Side-chain chemistry of a minibinder against a Bacteroides DUF6984 protein

A surface that mixes aromatic rings with carboxylates poses a chemical problem: covering the rings is generally favorable, but covering the charges costs them their water. The target here, a DUF6984 domain-containing protein from Bacteroides, presents such a surface across its strands and neighboring loops and helices. All structures and binding outcomes below are computed, not measured.

Target sequence: MRHPTALEIQLLEELICRSHNTFPLNWKSNLLVSDLSDGGMGSLALHPHGIDDYKEHHWGSQASDCLFDDIDGITVVASLYLDEKGELYELDIWKTNWNPLIDIPITYRDV

Starting minibinder, 78 residues: LTELERAILNLANEMRKILGSPFSIYSVKELYDEAGFKVNDLEHVEKVLERFLNAGYSPEDDREKIKKEFVEMLKELQ

Modelled complex:
């Protein structure tokens, strides 16, 4: 587990905003992340309580999604998933040409 | 998103409802690779989605059996 990067936090903030879900004000300070095996596209397991219990929970719902362009111009889909209790669970990143993600930008748009 | 990209996203989303985590859009590519196909044919993606939905899977079914059957669906649909 590691701390999320500033750009990962910014993307998560956008997805939370789009979701119309309410999360604790301190969600950023407690959040740790783990890289998922996805060919380097940047998908993350989310640990909102700072403990590695991802495998003890299961996918509950999709809270939101957005698009962005990687710096090579390829469209990327980002999806925020919640677990069975409605807590932050997974960030799924799909670069639409299946190549590794280069960078997360600060500008996003609707799917 | 192109029609193909939306179809891939739709397929992955429906499969995730059954297979849960860990299952990502990348997992779809892995299953296509196992079957020997690239994810590049809109009609093929649409047909396999229809076949997957018609199979009537539930989240309580055996995940590995579902994945194996999905790979066979990919091979059967041309």
């Amino acid at each position: 587990m590691r701390h999320p990067t500033a750009l990962e936090i910014q993307l998560l903030e956008e997805l939370i905003c789009r979701s119309h879900n309410t999360f604790p004000l301190n969600w950023k300070s407690n959040l740790l992340v783990s890289d998922l095996s996805d060919g380097g596209m940047g998908s993350l397991a989310l640990h909102p309580h700072g403990i590695d219990d991802y495998k003890e929970h299961h996918w509950g719902s999709q809270a939101s999604d957005c698009l962005f362009d990687d710096i090579d111009g390829i469209t990327v889909v980002a999806s925020l998933y919640l677990d069975e209790k409605g807590e932050l669970y997974e960030l799924d990143i799909w670069k639409t040409n299946w190549n590794p993600l280069i960078d997360i930008p600060i500008t996003y748009r609707d799917v | 998103l192109t029609e193909l990209e939306r179809a891939i996203l739709n397929l992955a989303n429906e499969m995730r409802k059954i297979l849960g985590s860990p299952f990502s859009i990348y997992s779809v590519k892995e299953l296509y690779d196992e079957a020997g196909f690239k994810v590049n044919d809109l009609e093929h993606v649409e047909k396999v989605l229809e076949r997957f939905l018609n199979a009537g899977y539930s989240p309580e079914d055996d995940r590995e059996k579902i994945k194996k059957e999905f790979v066979e669906m990919l091979k059967e649909l041309q």

Each trial mutates the incumbent, meaning the best design so far, and is compared with it.

Trial 1. The mutation p.Ile8Leu leaves predicted binding essentially unchanged. In the binder's first helix, either isomer rests against target Trp94 and Trp98, suggesting that the position of the branch matters little. Binder Leu9 gains contact with Trp94, while binder Val39 loses Trp98. Ile8 stays.

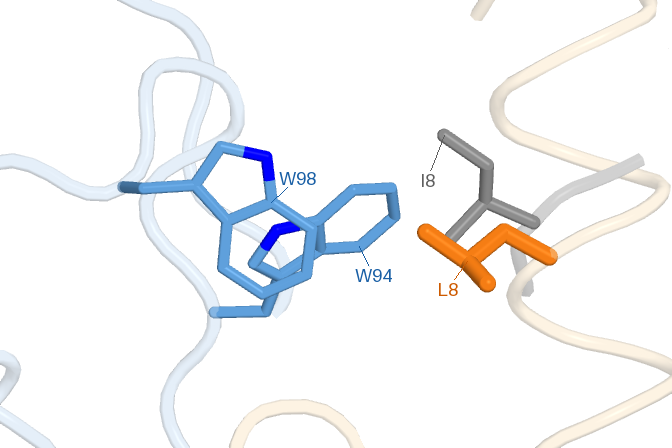
The p.Ile8Leu site, with the old side chain gray, the new one orange, and target Trp94 and Trp98 blue. In every panel, a dashed line is a polar contact in that particular model; some don't hold up in repeat predictions, and the text doesn't count them.

Trial 2. With p.Arg16Trp and p.Val39Ile together, the binder is predicted to bind more weakly. In helix 1, tryptophan preserves contact with target Trp59 and Tyr81 but gives up arginine's salt bridges to Glu90 and Asp92. Binder Ser21 also loses its hydrogen bond to Glu90. Loop residue 39 still meets target Trp98, so the lost charge is the likelier cause, although this trial cannot separate the mutations. Neither is kept.

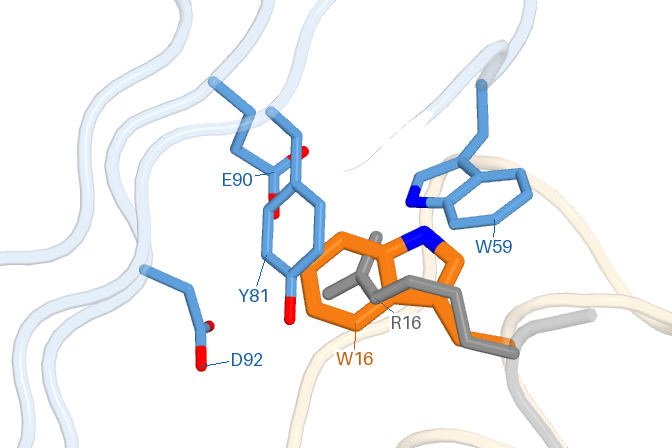
The p.Arg16Trp site with target Trp59, Tyr81, Glu90 and Asp92.

Trial 3. For p.Ser21Thr, the predicted effect is neutral. This loop residue trades a hydrogen bond to target Glu90 for one to Tyr89, and now lies against Tyr54 as well as Tyr89. The exchange appears to balance out, and the incumbent stands.

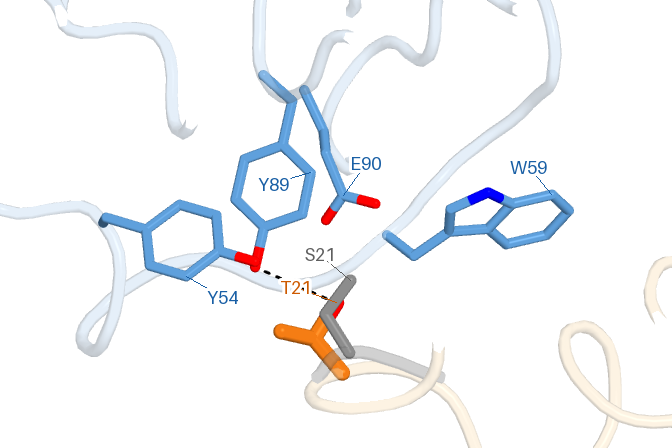
The p.Ser21Thr site with target Tyr54, Trp59, Tyr89 and Glu90.

Trial 4. Introducing p.Lys29Tyr makes the design about as likely to bind, by the model. Both side chains reach from helix 2 to target Trp98. Lysine's methylene chain may already supply as much useful surface as the ring does. Lys29 is retained.

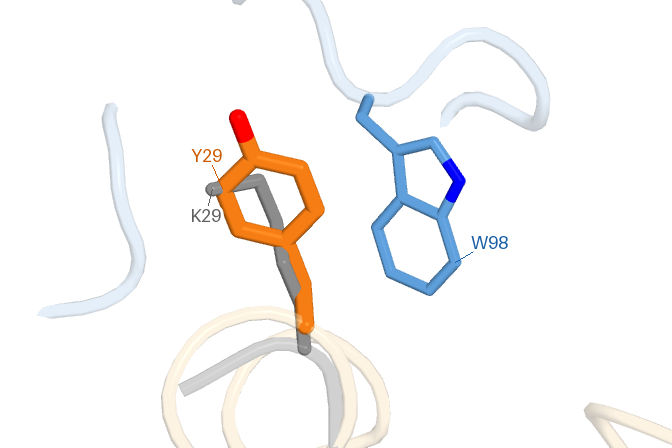
The p.Lys29Tyr site beside target Trp98.

Trial 5. The mutation p.Tyr26Phe is predicted neither to boost nor to diminish binding. With or without its hydroxyl, this helix 2 ring lies along the target loop bearing Asp38, Gly39 and Met41. The hydroxyl therefore seems dispensable, but Tyr26 remains.

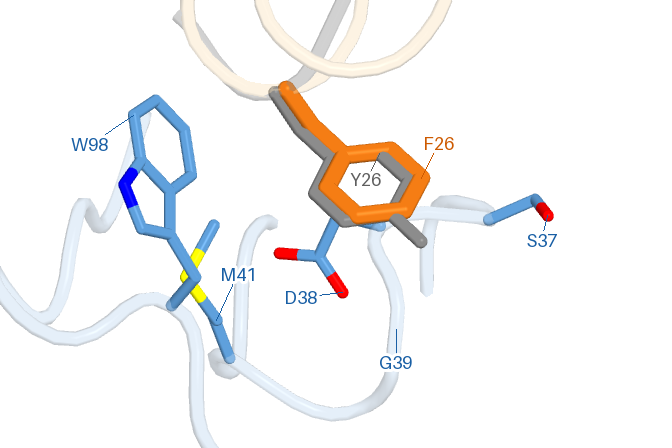
The p.Tyr26Phe site with target Asp38, Gly39, Met41 and Trp98.

Trial 6. Combining p.Leu1Met and p.Glu5Leu has a negative predicted effect. The binder's terminal leucine sits on target Leu67 and Val77, whereas methionine finds no stable partner. In helix 1, Leu5 still touches target Trp94 and Thr96 but cannot make glutamate's hydrogen bond to Thr96. Elsewhere, binder Ile8 loses target Trp98 and binder Ser21 its bond to Glu90. New hydrogen bonds, from binder Arg6 to the target's Val111 backbone and binder Asn13 to Gln62, apparently do not compensate. Neither mutation can be singled out, and both are dropped.

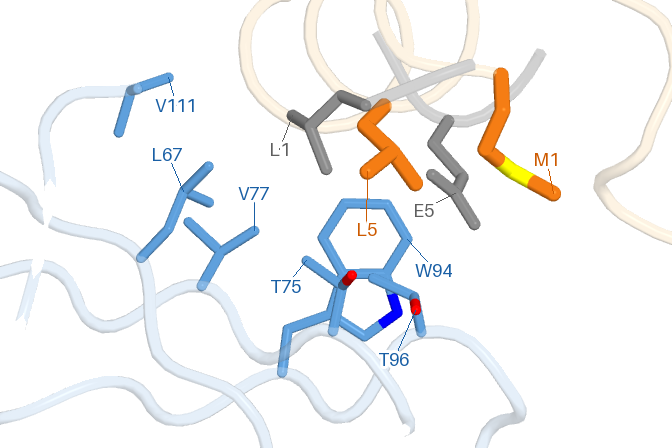
The p.Leu1Met and p.Glu5Leu sites with target Leu67, Val77, Trp94 and Thr96.

Trial 7. The p.Ile25Thr variant is predicted to bind more tightly. Isoleucine in helix 2 offers only nonpolar contact, with target Trp94 and Trp98. Threonine gives up Trp98 but keeps Trp94, and it hydrogen-bonds to target Asp92 through both side chain and backbone. Binder Leu9 now reaches Trp94, and binder Tyr26 reaches Trp98. A small hydroxyl-bearing residue plausibly helps by satisfying a carboxylate that binding partly shields from water. Thr25 joins the incumbent.

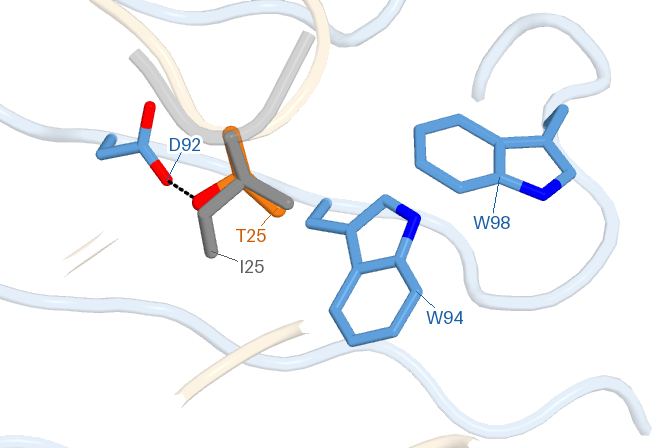
The p.Ile25Thr site with target Asp92, Trp94 and Trp98.

Trial 8. With p.Thr25Ser, predicted binding holds steady. Serine preserves the hydrogen bonds to target Asp92 and the contact with Trp94, though binder Tyr26 slips off Trp98. This suggests that threonine's hydroxyl matters more than its methyl group. Thr25 stays.

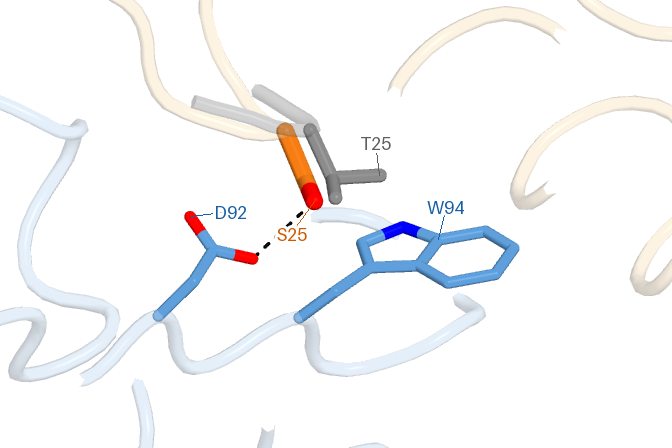
The p.Thr25Ser site with target Asp92 and Trp94.

Trial 9. Pairing p.Glu5Asp with p.Tyr26Gln makes little predicted difference. Asp5 touches target Trp94 and Thr96 just as Glu5 does, the Thr96 hydrogen bond being already absent in this incumbent. Gln26 holds on to target Asp38 and Met41 but loses Gly39 and Trp98, so a ring seems optional here. Neither mutation is adopted.

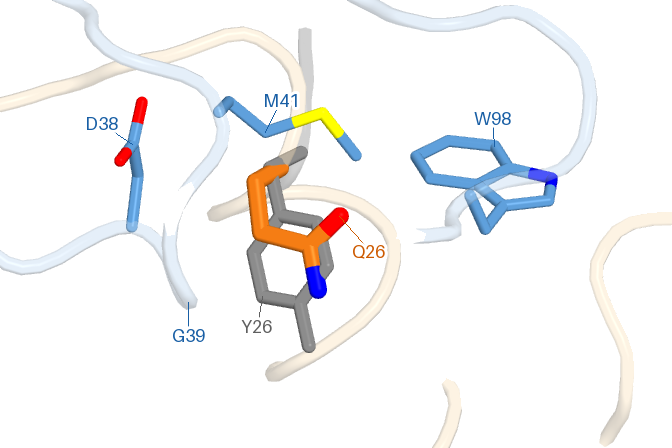
The p.Tyr26Gln site with target Asp38, Gly39, Met41 and Trp98.

Trial 10. The charge reversal p.Glu69Lys is neutral in the prediction. Neither residue at this helix 4 position makes lasting contact with the target, which probably explains the indifference. Glu69 remains.

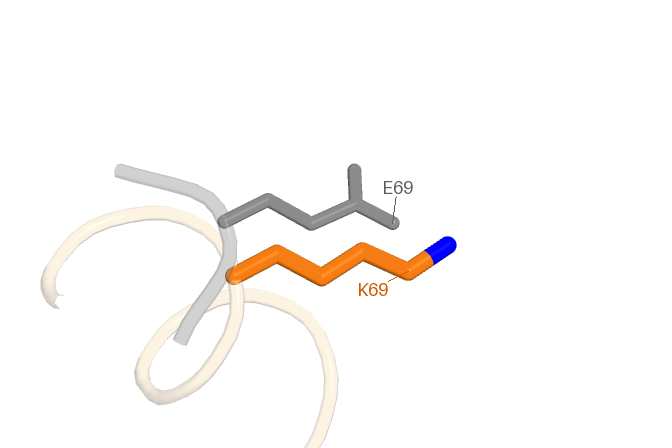
The p.Glu69Lys site, with no target residue near enough to draw.

Trial 11. After p.Phe23Tyr, the design is predicted to bind about as tightly as before. Either ring in this loop only grazes target Glu90, and the added hydroxyl finds no bonding partner on the target. Contact with target Trp98 passes from binder Tyr26 to Thr25. The incumbent is unchanged.

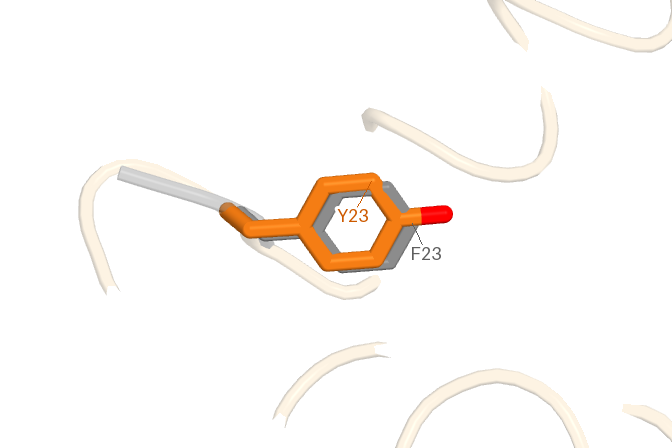
The p.Phe23Tyr site, with no target residue within drawing range.

Trial 12. On its own, p.Arg16Trp is predicted to diminish binding. The indole touches target Trp59, Tyr81 and Glu90, but the salt bridges to Glu90 and Asp92 disappear, along with a hydrogen bond to Tyr81. Target Trp98 again switches from binder Tyr26 to Thr25. The result supports the inference from trial 2 that aromatic bulk is a poor substitute for a cation beside these carboxylates. The mutation is rejected.

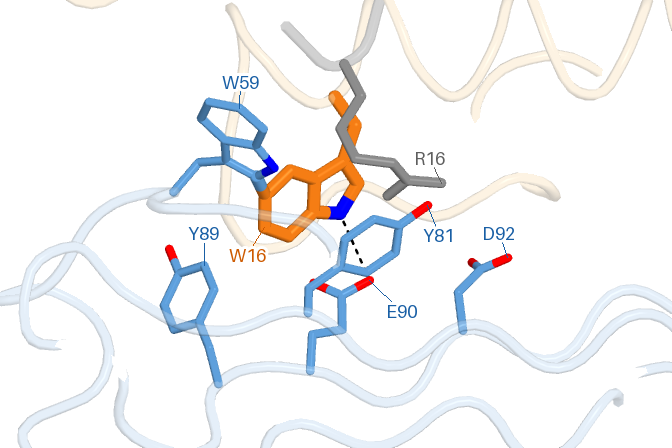
The p.Arg16Trp site with target Trp59, Tyr81, Tyr89, Glu90 and Asp92.

Trial 13. The mutation p.Leu1Glu has no appreciable predicted effect. Glutamate leaves the nonpolar patch of target Leu67 and Val77 and merely brushes Val111. That patch seems to contribute little, so its loss alone is unlikely to explain trial 6. Leu1 is retained.

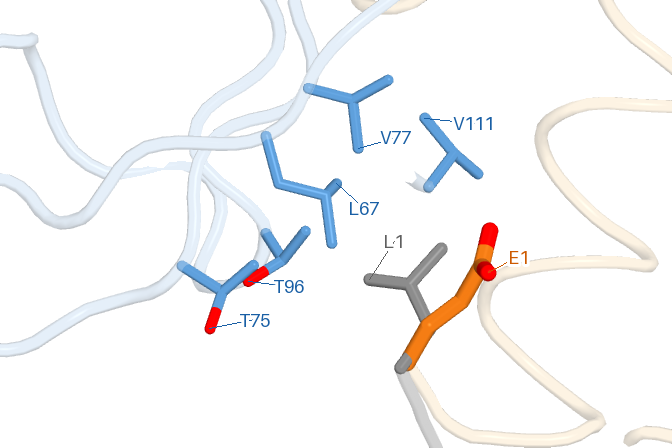
The p.Leu1Glu site with target Leu67, Val77 and Val111.

Trial 14. With p.Ser21Pro, the design is more likely to bind, by the model. Proline gives up serine's hydrogen bond to target Glu90, keeps Tyr89 and adds Tyr54. Threonine reaches the same tyrosines without benefit in trial 3, on an earlier incumbent, so the new contact is not a full explanation. Proline's ring may fit aromatic faces better or stiffen the binder loop. Pro21 is carried forward.

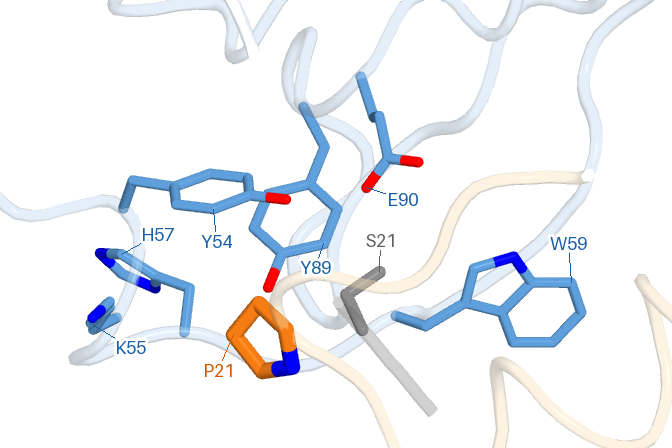
The p.Ser21Pro site with target Tyr54, Lys55, Tyr89 and Glu90.

Trial 15. Together, p.Arg16Lys and p.Pro22Gly are predicted to boost binding. Lysine preserves the salt bridges to target Glu90 and Asp92 and lies against Tyr81 and Asp92, while losing the Trp59 contact and the hydrogen bond to Tyr81. In the loop, Gly22 replaces proline's packing against target Tyr54 with a backbone hydrogen bond, and binder Pro21 leaves Tyr89. Glycine's flexibility and free amide may allow this arrangement, but the credit belongs to the pair. Both enter the incumbent.

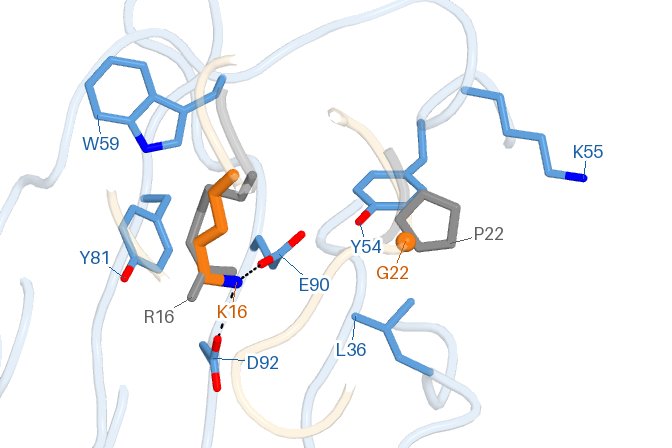
The p.Arg16Lys and p.Pro22Gly sites with target Tyr54, Trp59, Tyr81, Glu90 and Asp92.

Trial 16. A variant carrying p.Asn13Phe and p.Thr25Tyr is predicted to bind far more weakly. In helix 1, Phe13 exchanges asparagine's hydrogen bond to target Tyr81 for contact with Trp59 and Gln62. Tyr25 keeps target Trp94 and the backbone bond to Asp92, but its hydroxyl bonds to Ser79 instead of Asp92. Binder Lys16 loses its packing against Asp92, and binder Pro21 its contact with Lys55. Lost polar partners and crowding are plausible causes, though either mutation could be responsible. Both are discarded.

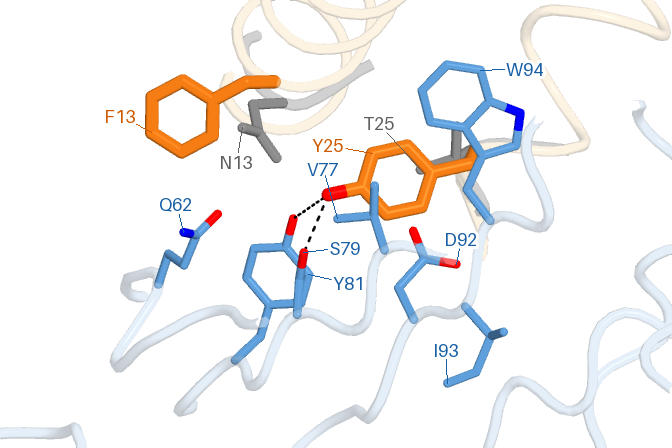
The p.Asn13Phe and p.Thr25Tyr sites with target Gln62, Ser79, Tyr81, Asp92 and Trp94.

Trial 17. For p.Ser24Arg, the predicted effect is strongly negative. The loop serine only skims target Asp38 and Asp92. Arginine presses against these and Leu36 and hydrogen-bonds to the Ser37 backbone, yet forms no salt bridge. Meanwhile binder Pro21 loses target Tyr54 and Lys55, although binder Lys16 gains Trp59. The long side chain may displace the loop, costing more than its own contacts return. Ser24 stays.

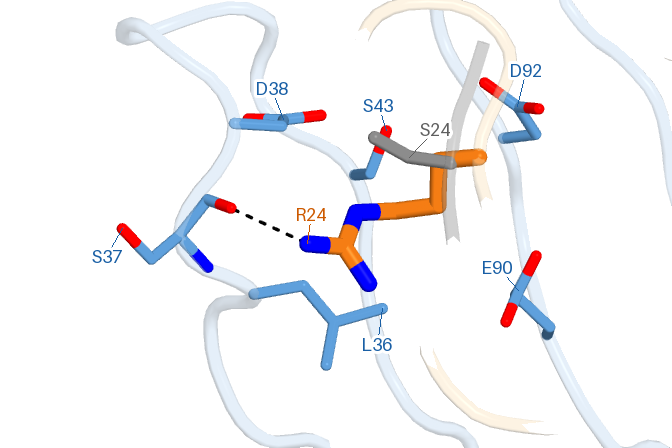
The p.Ser24Arg site with target Leu36, Ser37, Asp38 and Asp92.

The best design overall is the incumbent from trial 15, carrying p.Arg16Lys, p.Ser21Pro, p.Pro22Gly and p.Ile25Thr. It is predicted to bind far more tightly than the start, and its interface is modelled with confidence.

Final sequence: LTELERAILNLANEMKKILGPGFSTYSVKELYDEAGFKVNDLEHVEKVLERFLNAGYSPEDDREKIKKEFVEMLKELQ

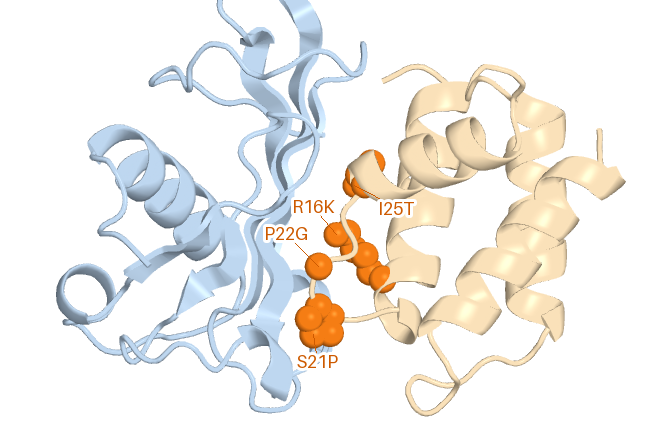
The final complex, with the target pale blue, the binder pale orange and side chains that differ from the start as orange spheres.

The predictions favor a binder that gives target Glu90 and Asp92 polar partners: a cation at binder position 16, lysine in the best design, and a small hydroxyl residue, threonine or serine, at 25. They also favor Pro21 against target Tyr54 and Lys55, followed by Gly22, whose benefit is seen only alongside Lys16. Around this center, binder Asn13 hydrogen-bonds to target Tyr81, while nonpolar surface from binder positions 8, 9, 26, 29 and 39 covers target Trp94 and Trp98. Binder positions 8, 23, 26, 29 and 69 tolerate the replacements tried, and position 1 accepts glutamate. The changes to avoid, by the model, are tryptophan in place of the charge at 16, arginine in place of the small residue at 24, aromatic rings at 13 and 25 together, and Met1 combined with Leu5.